Designing a nanobody against a Leptotrichia MarR regulator

The target is a MarR family transcriptional regulator from Leptotrichia: MDTSWEKNSDIHLQIILQKAVKSINNKIGKDFRDKGITVSQFSVLDVLYTKGEMRVCELIEKALSTSGNITVVIKNMEQKGWLYKKTCPTDKRAFLVGLTDERKKLFETLLPEHRNEIKNTYSILSSEEKQELIRILRKFKNI

The starting nanobody, numbered sequentially along its chain, is: DVQLVESGGGLVQPGGSLRLSCAASESPIMFYAMAWYRQGPGEQRELVAVINFMLDPTYADSVKGRFTISRDNAKNMVYLLMSNLRPEDTAVYYCNRPGGGPWGQGTQVTVSS

Folding the sequences together gives this model.
């Protein structure tokens, strides 16, 4: 139970945001645990599936995780054979990564179920609430 | 709920091989990590191998290099190929999801000369 509305609305907002994200991640995280993959692994798979082969530095930036954690995740996924890695043809100092064909096909089978899980998770919000929440959260894009 | 039936156990000499099967019914298993466990006489059930949704296997140290877990999602099956078997591999073997539901009857593997 929150204190009576707030003694400091900024602190209250921070707490509620953290709790909301934790609850959402716990719900989605159970689905990933059942599959035997982590949220960070899923993020890497999703970015590479959606956007294709890219530079490692771009993948780190696009994945929804801390940079230190995601670098280790990418390396481990390469070692497990989920990702291929090759020298960039136009810049030999850079590496490109992508999904192997086998893992891309497996990941595709997940997408309809994941889409439904996301839909169910956010179904407690009306369309208007979703639009307003997106508008509000976008204010933080460049801070 | 998924129903799991283990089979393929038996009596085998040291150094021999067996292939265990886990038939799943009532629900597809393709979206789940699946695992083999074993329980020796008077011992706790222990994890032997896991294969995740991405077909990535993980093994207990005691069986690395000798056992191979695999799955056939189209047939709703999980397998454990056991090679170079040792007397300490003697146990009842069970298939389940990690952290999953009720255990099946298992299949007995006995390694003895």
């Amino acid at each position: 139970m929150d204190t009576s509305w707030e003694k400091n609305s900024d602190i209250h907002l921070q707490i509620i945001l953290q709790k909301a994200v934790k609850s959402i991640n716990n719900k989605i995280g159970k689905d990933f645990r059942d599959k035997g993959i982590t949220v960070s692994q899923f993020s890497v798979l999703d970015v590479l599936y959606t956007k294709g082969e890219m530079r490692v530095c771009e993948l780190i930036e696009k994945a929804l995780s801390t940079s230190g954690n995601i670098t280790v995740v990418i390396k481990n996924m390469e070692q497990k054979g989920w990702l291929y890695k090759k020298t960039c043809p136009t810049d030999k100092r850079a590496f490109l990564v992508g999904l192997t064909d086998e893992r891309k096909k497996l990941f595709e089978t997940l997408l309809p179920e994941h889409r439904n899980e996301i839909k169910n998770t956010y179904s407690i919000l009306s369309s208007e609430e979703k639009q307003e929440l997106i508008r509000i959260l976008r204010k933080f894009k460049n801070i | 709920d998924v129903q799991l039936v283990e089979s393929g156990g038996g009596l085998v000499q040291p150094g021999g091989s067996l292939r265990l099967s886990c038939a799943a019914s009532e629900s597809p298993i393709m979206f789940y990590a699946m695992a083999w466990y074993r329980q020796g006489p008077g011992e706790q059930r222990e994890l032997v191998a896991v294969i995740n949704f991405m077909l990535d296997p993980t093994y207990a140290d005691s069986v690395k290099g000798r056992f191979t877990i695999s799955r056939d999602n189209a047939k709703n099956m999980v397998y454990l190929l056991m090679s170079n078997l040792r007397p300490e591999d003697t146990a009842v073997y069970y298939c389940n999801r990690p952290g999953g539901g009720p255990w099946g009857q298992g299949t007995q593997v006995t390694v003895s000369s």

All structures and binding effects described here are computed rather than measured.

What does A33->G do in CDR1 of the starting nanobody, our first template?

Prediction: Binding is reduced. A33 makes a backbone-to-backbone hydrogen bond with target D34, and the variant has no reliable pose. Glycine could form the same bond, so its extra flexibility may be the cost.

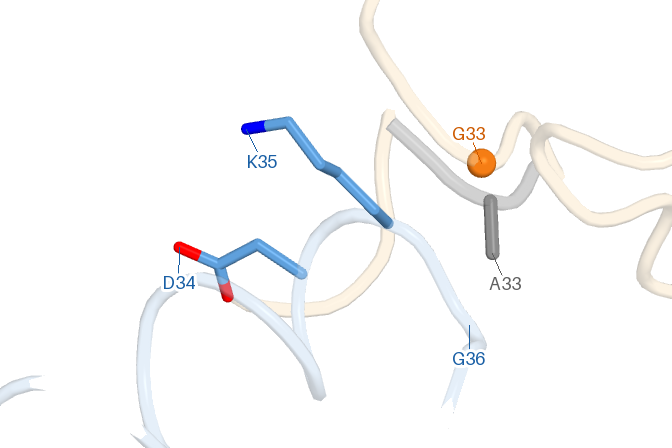
A33->G beside target D34, K35 and G36, with the old side chain gray, the new one orange and target residues blue. Dashes in these pictures mark polar contacts in a single prediction; the text counts only contacts that most of the models share.

What about two large rings, A33->W + L55->W?

Prediction: The effect on binding is negative. Tryptophans replace the alanine at target D34 and the CDR2 leucine resting on target L106, and the docking becomes uncertain. Crowding is plausible, but neither change can be singled out.

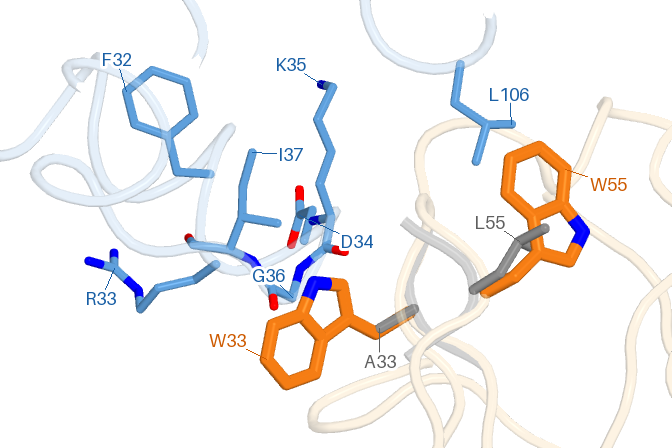
A33->W + L55->W laid onto the template's pose, near target R33, D34, G36 and L106.

How does F53->Q fare in CDR2?

Prediction: Binding is essentially unchanged. F53 hydrogen-bonds to target K35 through the backbone and packs against K35, L106 and L110. Glutamine loses that bond and L106 but reaches T109. Other contacts shift too: binder A33 loses its bond to D34, while binder M54 gains L106 and F107, perhaps compensating. The template stays.

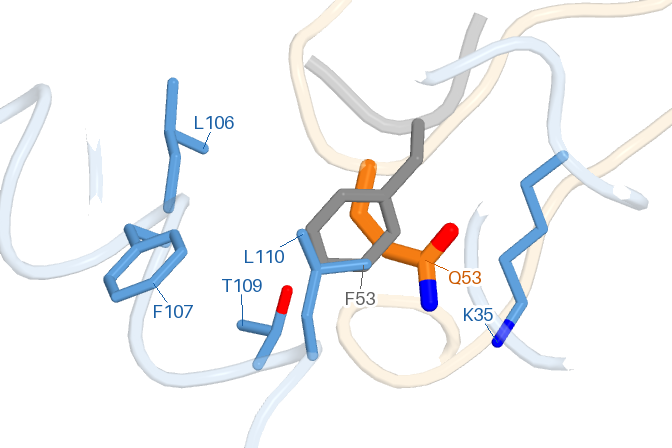
F53->Q with target K35, L106, T109 and L110.

What follows from removing a CDR2 side chain with N52->G?

Prediction: Binding is impaired. N52 lies against target G36 and hydrogen-bonds to its backbone. Glycine has no amide side chain to do this, which may explain why no clear pose emerges.

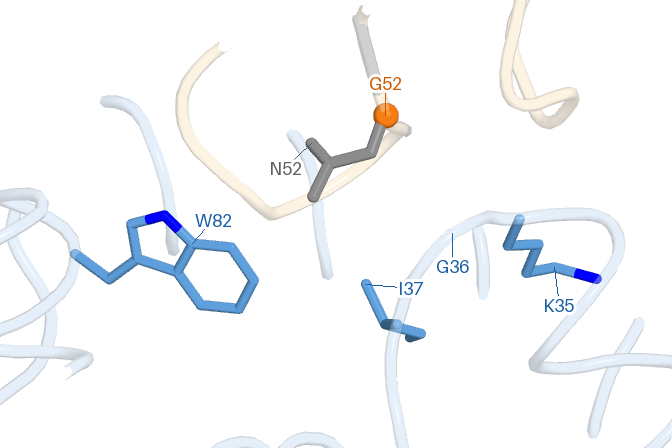
N52->G laid onto the template's pose, near target G36 and I37.

What do the conservative changes F31->Y + L55->I bring?

Prediction: Together they reduce binding. F31, in CDR1, contacts target K35 and E113, and L55 contacts target L106. The variant cannot be placed with confidence, and either the added hydroxyl or the altered branching could be responsible.

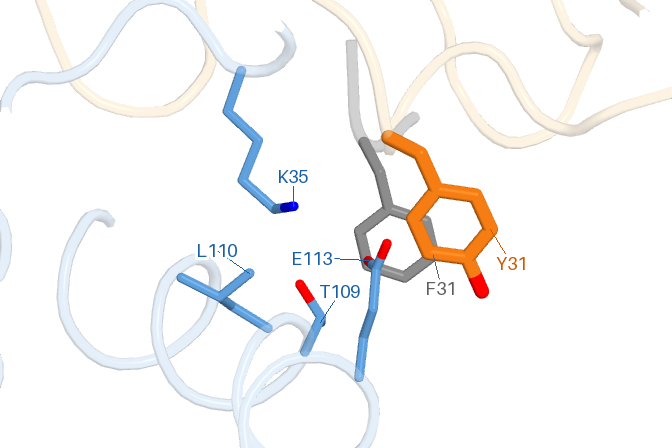
F31->Y laid onto the template's pose, with target K35, L110 and E113.

Does P28->K in CDR1 matter?

Prediction: Binding is greatly improved, and this variant becomes the template. Neither residue touches the target consistently, so contacts do not explain the gain. Replacing a rigid proline may let the loop settle differently.

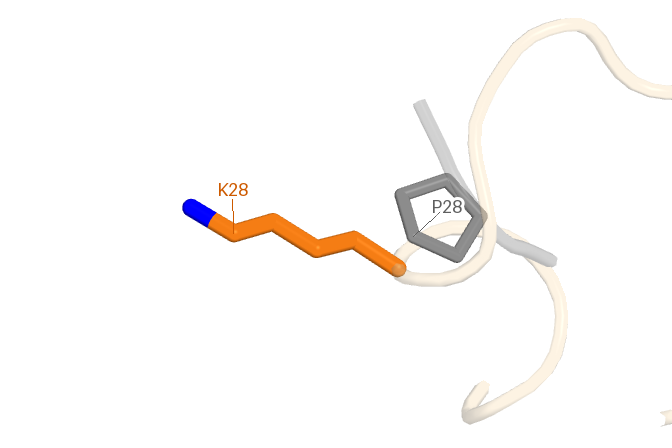
P28->K, with no target residue close enough to be drawn.

What happens when N52->Q lengthens the amide side chain?

Prediction: Binding is sharply reduced. The N52 hydrogen bond to target G36 gives way to an uncertain pose. One extra methylene probably carries the amide past its backbone partner.

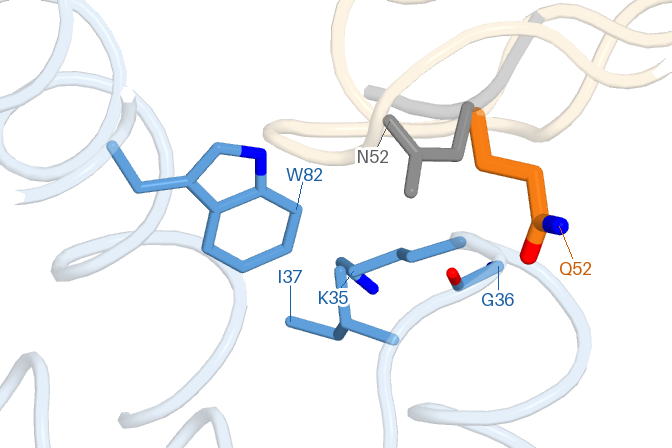
N52->Q laid onto the template's pose, near target G36 and I37.

And N52->D, which keeps the length and adds a charge?

Prediction: The effect is strongly negative, again without a dependable pose. Aspartate resembles asparagine in shape but cannot donate a hydrogen bond. All three replacements suggest that target G36 calls for a short, neutral donor.

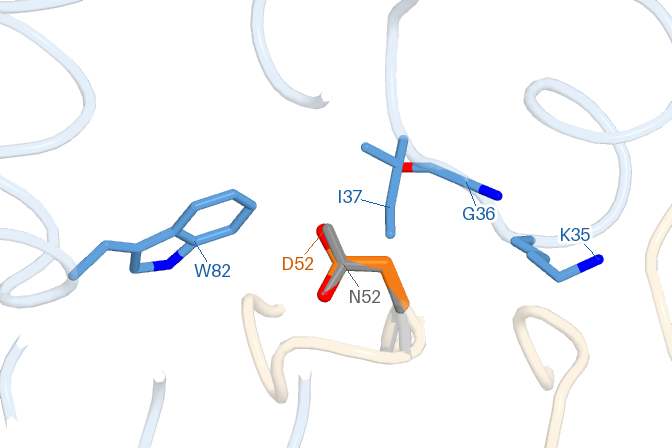
N52->D with target K35, G36 and I37.

How does CDR2 respond to M54->D?

Prediction: Binding is severely impaired. M54 packs among target L45, W82, R103 and L106, and its backbone hydrogen-bonds to R103. The variant finds no convincing pose. Despite the nearby arginine, a short, charged side chain probably suits this largely hydrophobic pocket poorly.

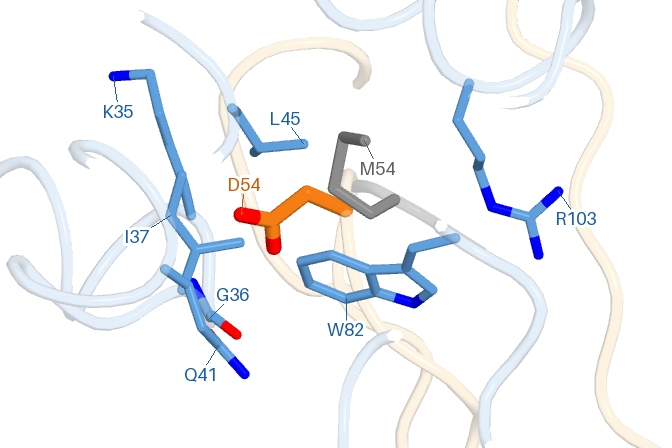
M54->D laid onto the template's pose, with target L45, W82 and R103.

What comes of pairing A33->Q + R97->Y, in CDR1 and CDR3?

Prediction: Binding is improved, and both changes enter the template. Q33 keeps the backbone bond to target D34, adds a hydrogen bond to the backbone of target R33 and lies against G36. R97 only grazes D34, and Y97 has no lasting contact. Binder F31 also gains L110, and binder L55 gains E102. The credit belongs to the pair.

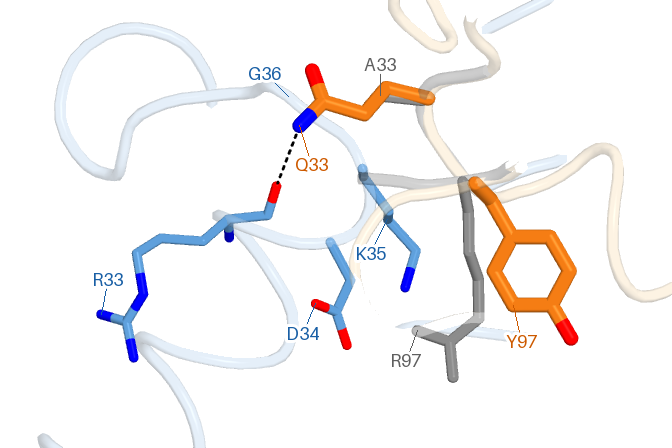
A33->Q + R97->Y near target R33, D34 and G36.

What does a positive charge in CDR1, Y32->R, do?

Prediction: Binding is about the same, so Y32 stays. Both side chains pack against target D34, and arginine adds a salt bridge. That attraction may only repay the cost of shedding water and ordering a flexible side chain.

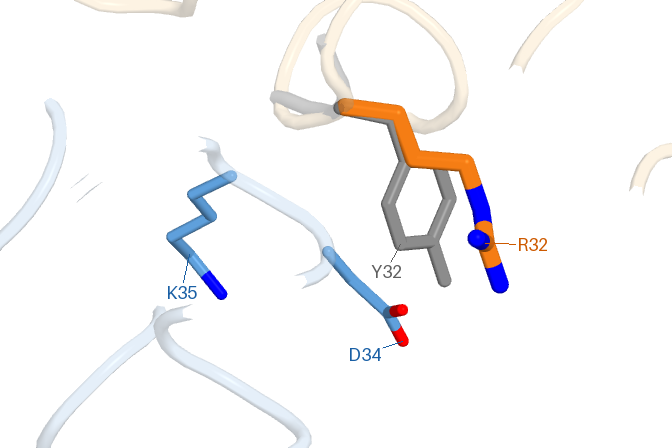
Y32->R with target D34 and K35.

And a positive charge in CDR2, F53->K?

Prediction: Binding is greatly reduced. F53 now packs against target I37, L106 and L110. Lysine keeps L110 and the backbone bond to K35, and leans on K35, but loses I37 and L106. Since neutral glutamine is tolerated in the starting design, charge beside these leucines may add to the cost of losing the ring.

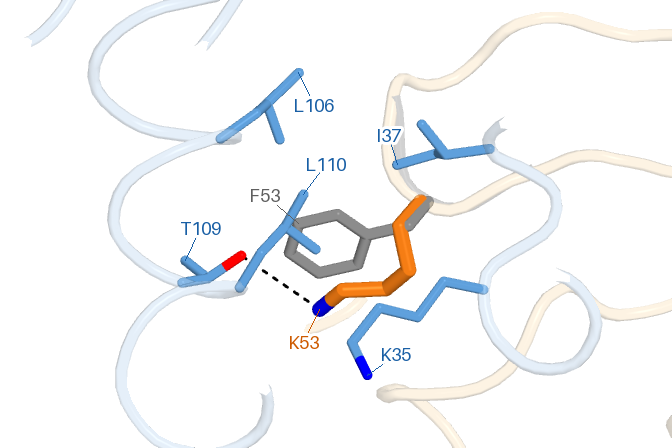
F53->K with target K35, I37, L106 and L110.

What about adding a hydroxyl with F53->Y?

Prediction: Binding is effectively unchanged, and F53 stays. Tyrosine retains the backbone bond to target K35 and the packing on L106 and L110. It loses I37 but hydrogen-bonds to the L106 backbone, apparently an even trade.

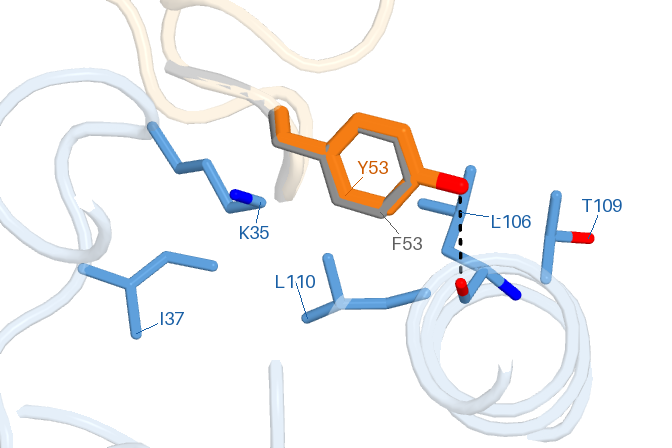
F53->Y with target K35, I37, L106 and L110.

How does the pocket take a bulkier residue, M54->W?

Prediction: The effect is positive, and W54 joins the template. Like methionine, it touches target I37, L45 and W82 and keeps the backbone bond to R103. It trades packing on R103 for Q41, F107 and L110, and hydrogen-bonds to Q41. The indole seems to fill the pocket more fully while supplying a donor, outweighing the contacts that binder Y32 and L55 lose.

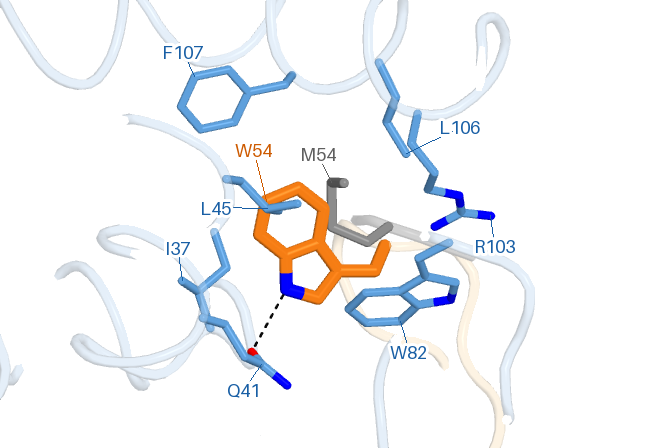
M54->W among target I37, Q41, L45, W82 and F107.

What does an aliphatic side chain, F53->L, do next door?

Prediction: Binding is strongly impaired. Leucine holds on to target K35 and L110 but loses I37 and L106. Binder W54 also loses I37 and its hydrogen bond to Q41. Hydrophobicity alone seems insufficient, and the ring may help seat its neighbour.

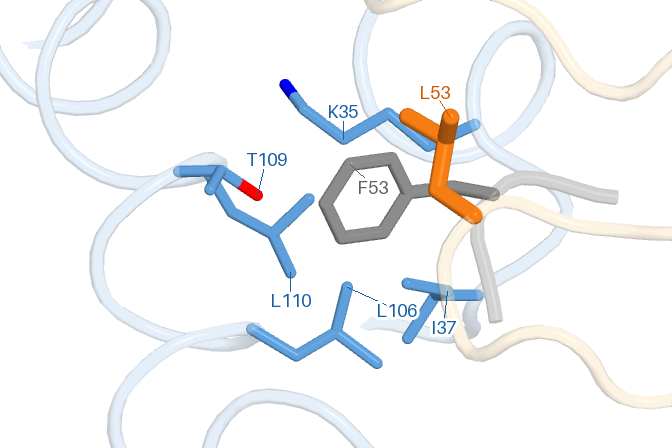
F53->L with target K35, I37, L106 and L110.

What is the effect of M30->R + Q33->A in CDR1?

Prediction: Binding is roughly unchanged, and the template stays. Position 30 only brushes target T109 with either residue. A33 keeps the backbone bond to target D34 but gives up glutamine's packing on K35 and G36. The glutamine side chain may therefore be dispensable, unless R30 masks its loss.

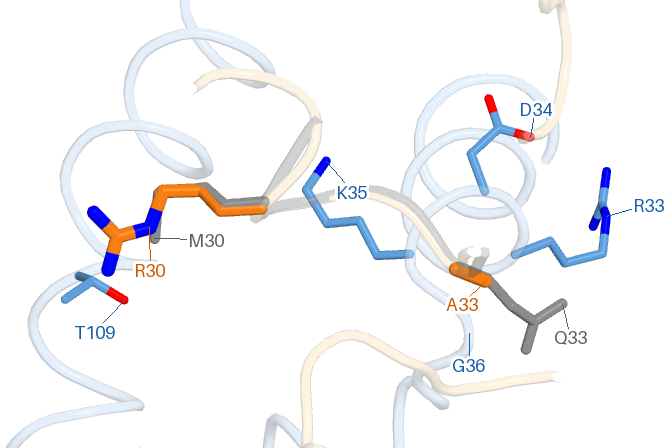
M30->R + Q33->A near target D34, K35, G36 and T109.

The best design carries P28->K + A33->Q + M54->W + R97->Y. Its predicted binding is much improved over the start, with moderate confidence in the modelled interface. Its sequence is: DVQLVESGGGLVQPGGSLRLSCAASESKIMFYQMAWYRQGPGEQRELVAVINFWLDPTYADSVKGRFTISRDNAKNMVYLLMSNLRPEDTAVYYCNYPGGGPWGQGTQVTVSS

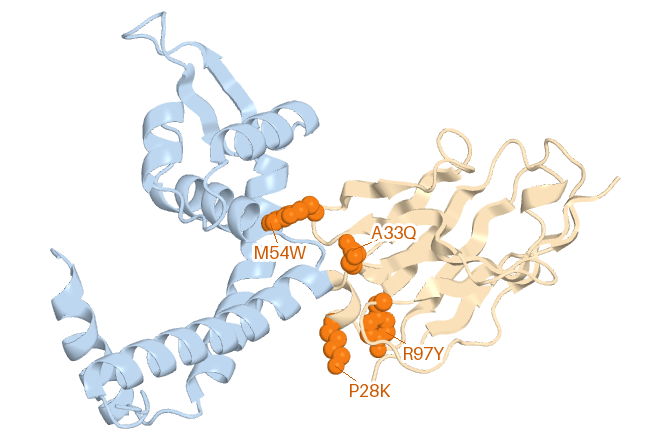
The whole final complex, target pale blue and binder pale orange, with side chains that differ from the start as orange spheres.

What, then, does this target want? The predictions favor a binder that hydrogen-bonds along the backbone of target D34, K35 and G36, using the main chain at binder positions 33 and 53 and asparagine at 52. They favor tryptophan at 54, filling the pocket of target I37, L45, W82, F107 and L110 and bonding to Q41. Position 53 suits phenylalanine or tyrosine against target L106 and L110, although glutamine is tolerated in the starting design.

On the flanks, binder F31 rests on target K35, L110 and E113, and binder D56 forms a salt bridge with target K80, though neither is tested alone. Away from the interface, lysine is strongly favored over proline at 28. The predictions argue against glycine at 33, glycine, glutamine or aspartate at 52, lysine or leucine at 53, and aspartate at 54.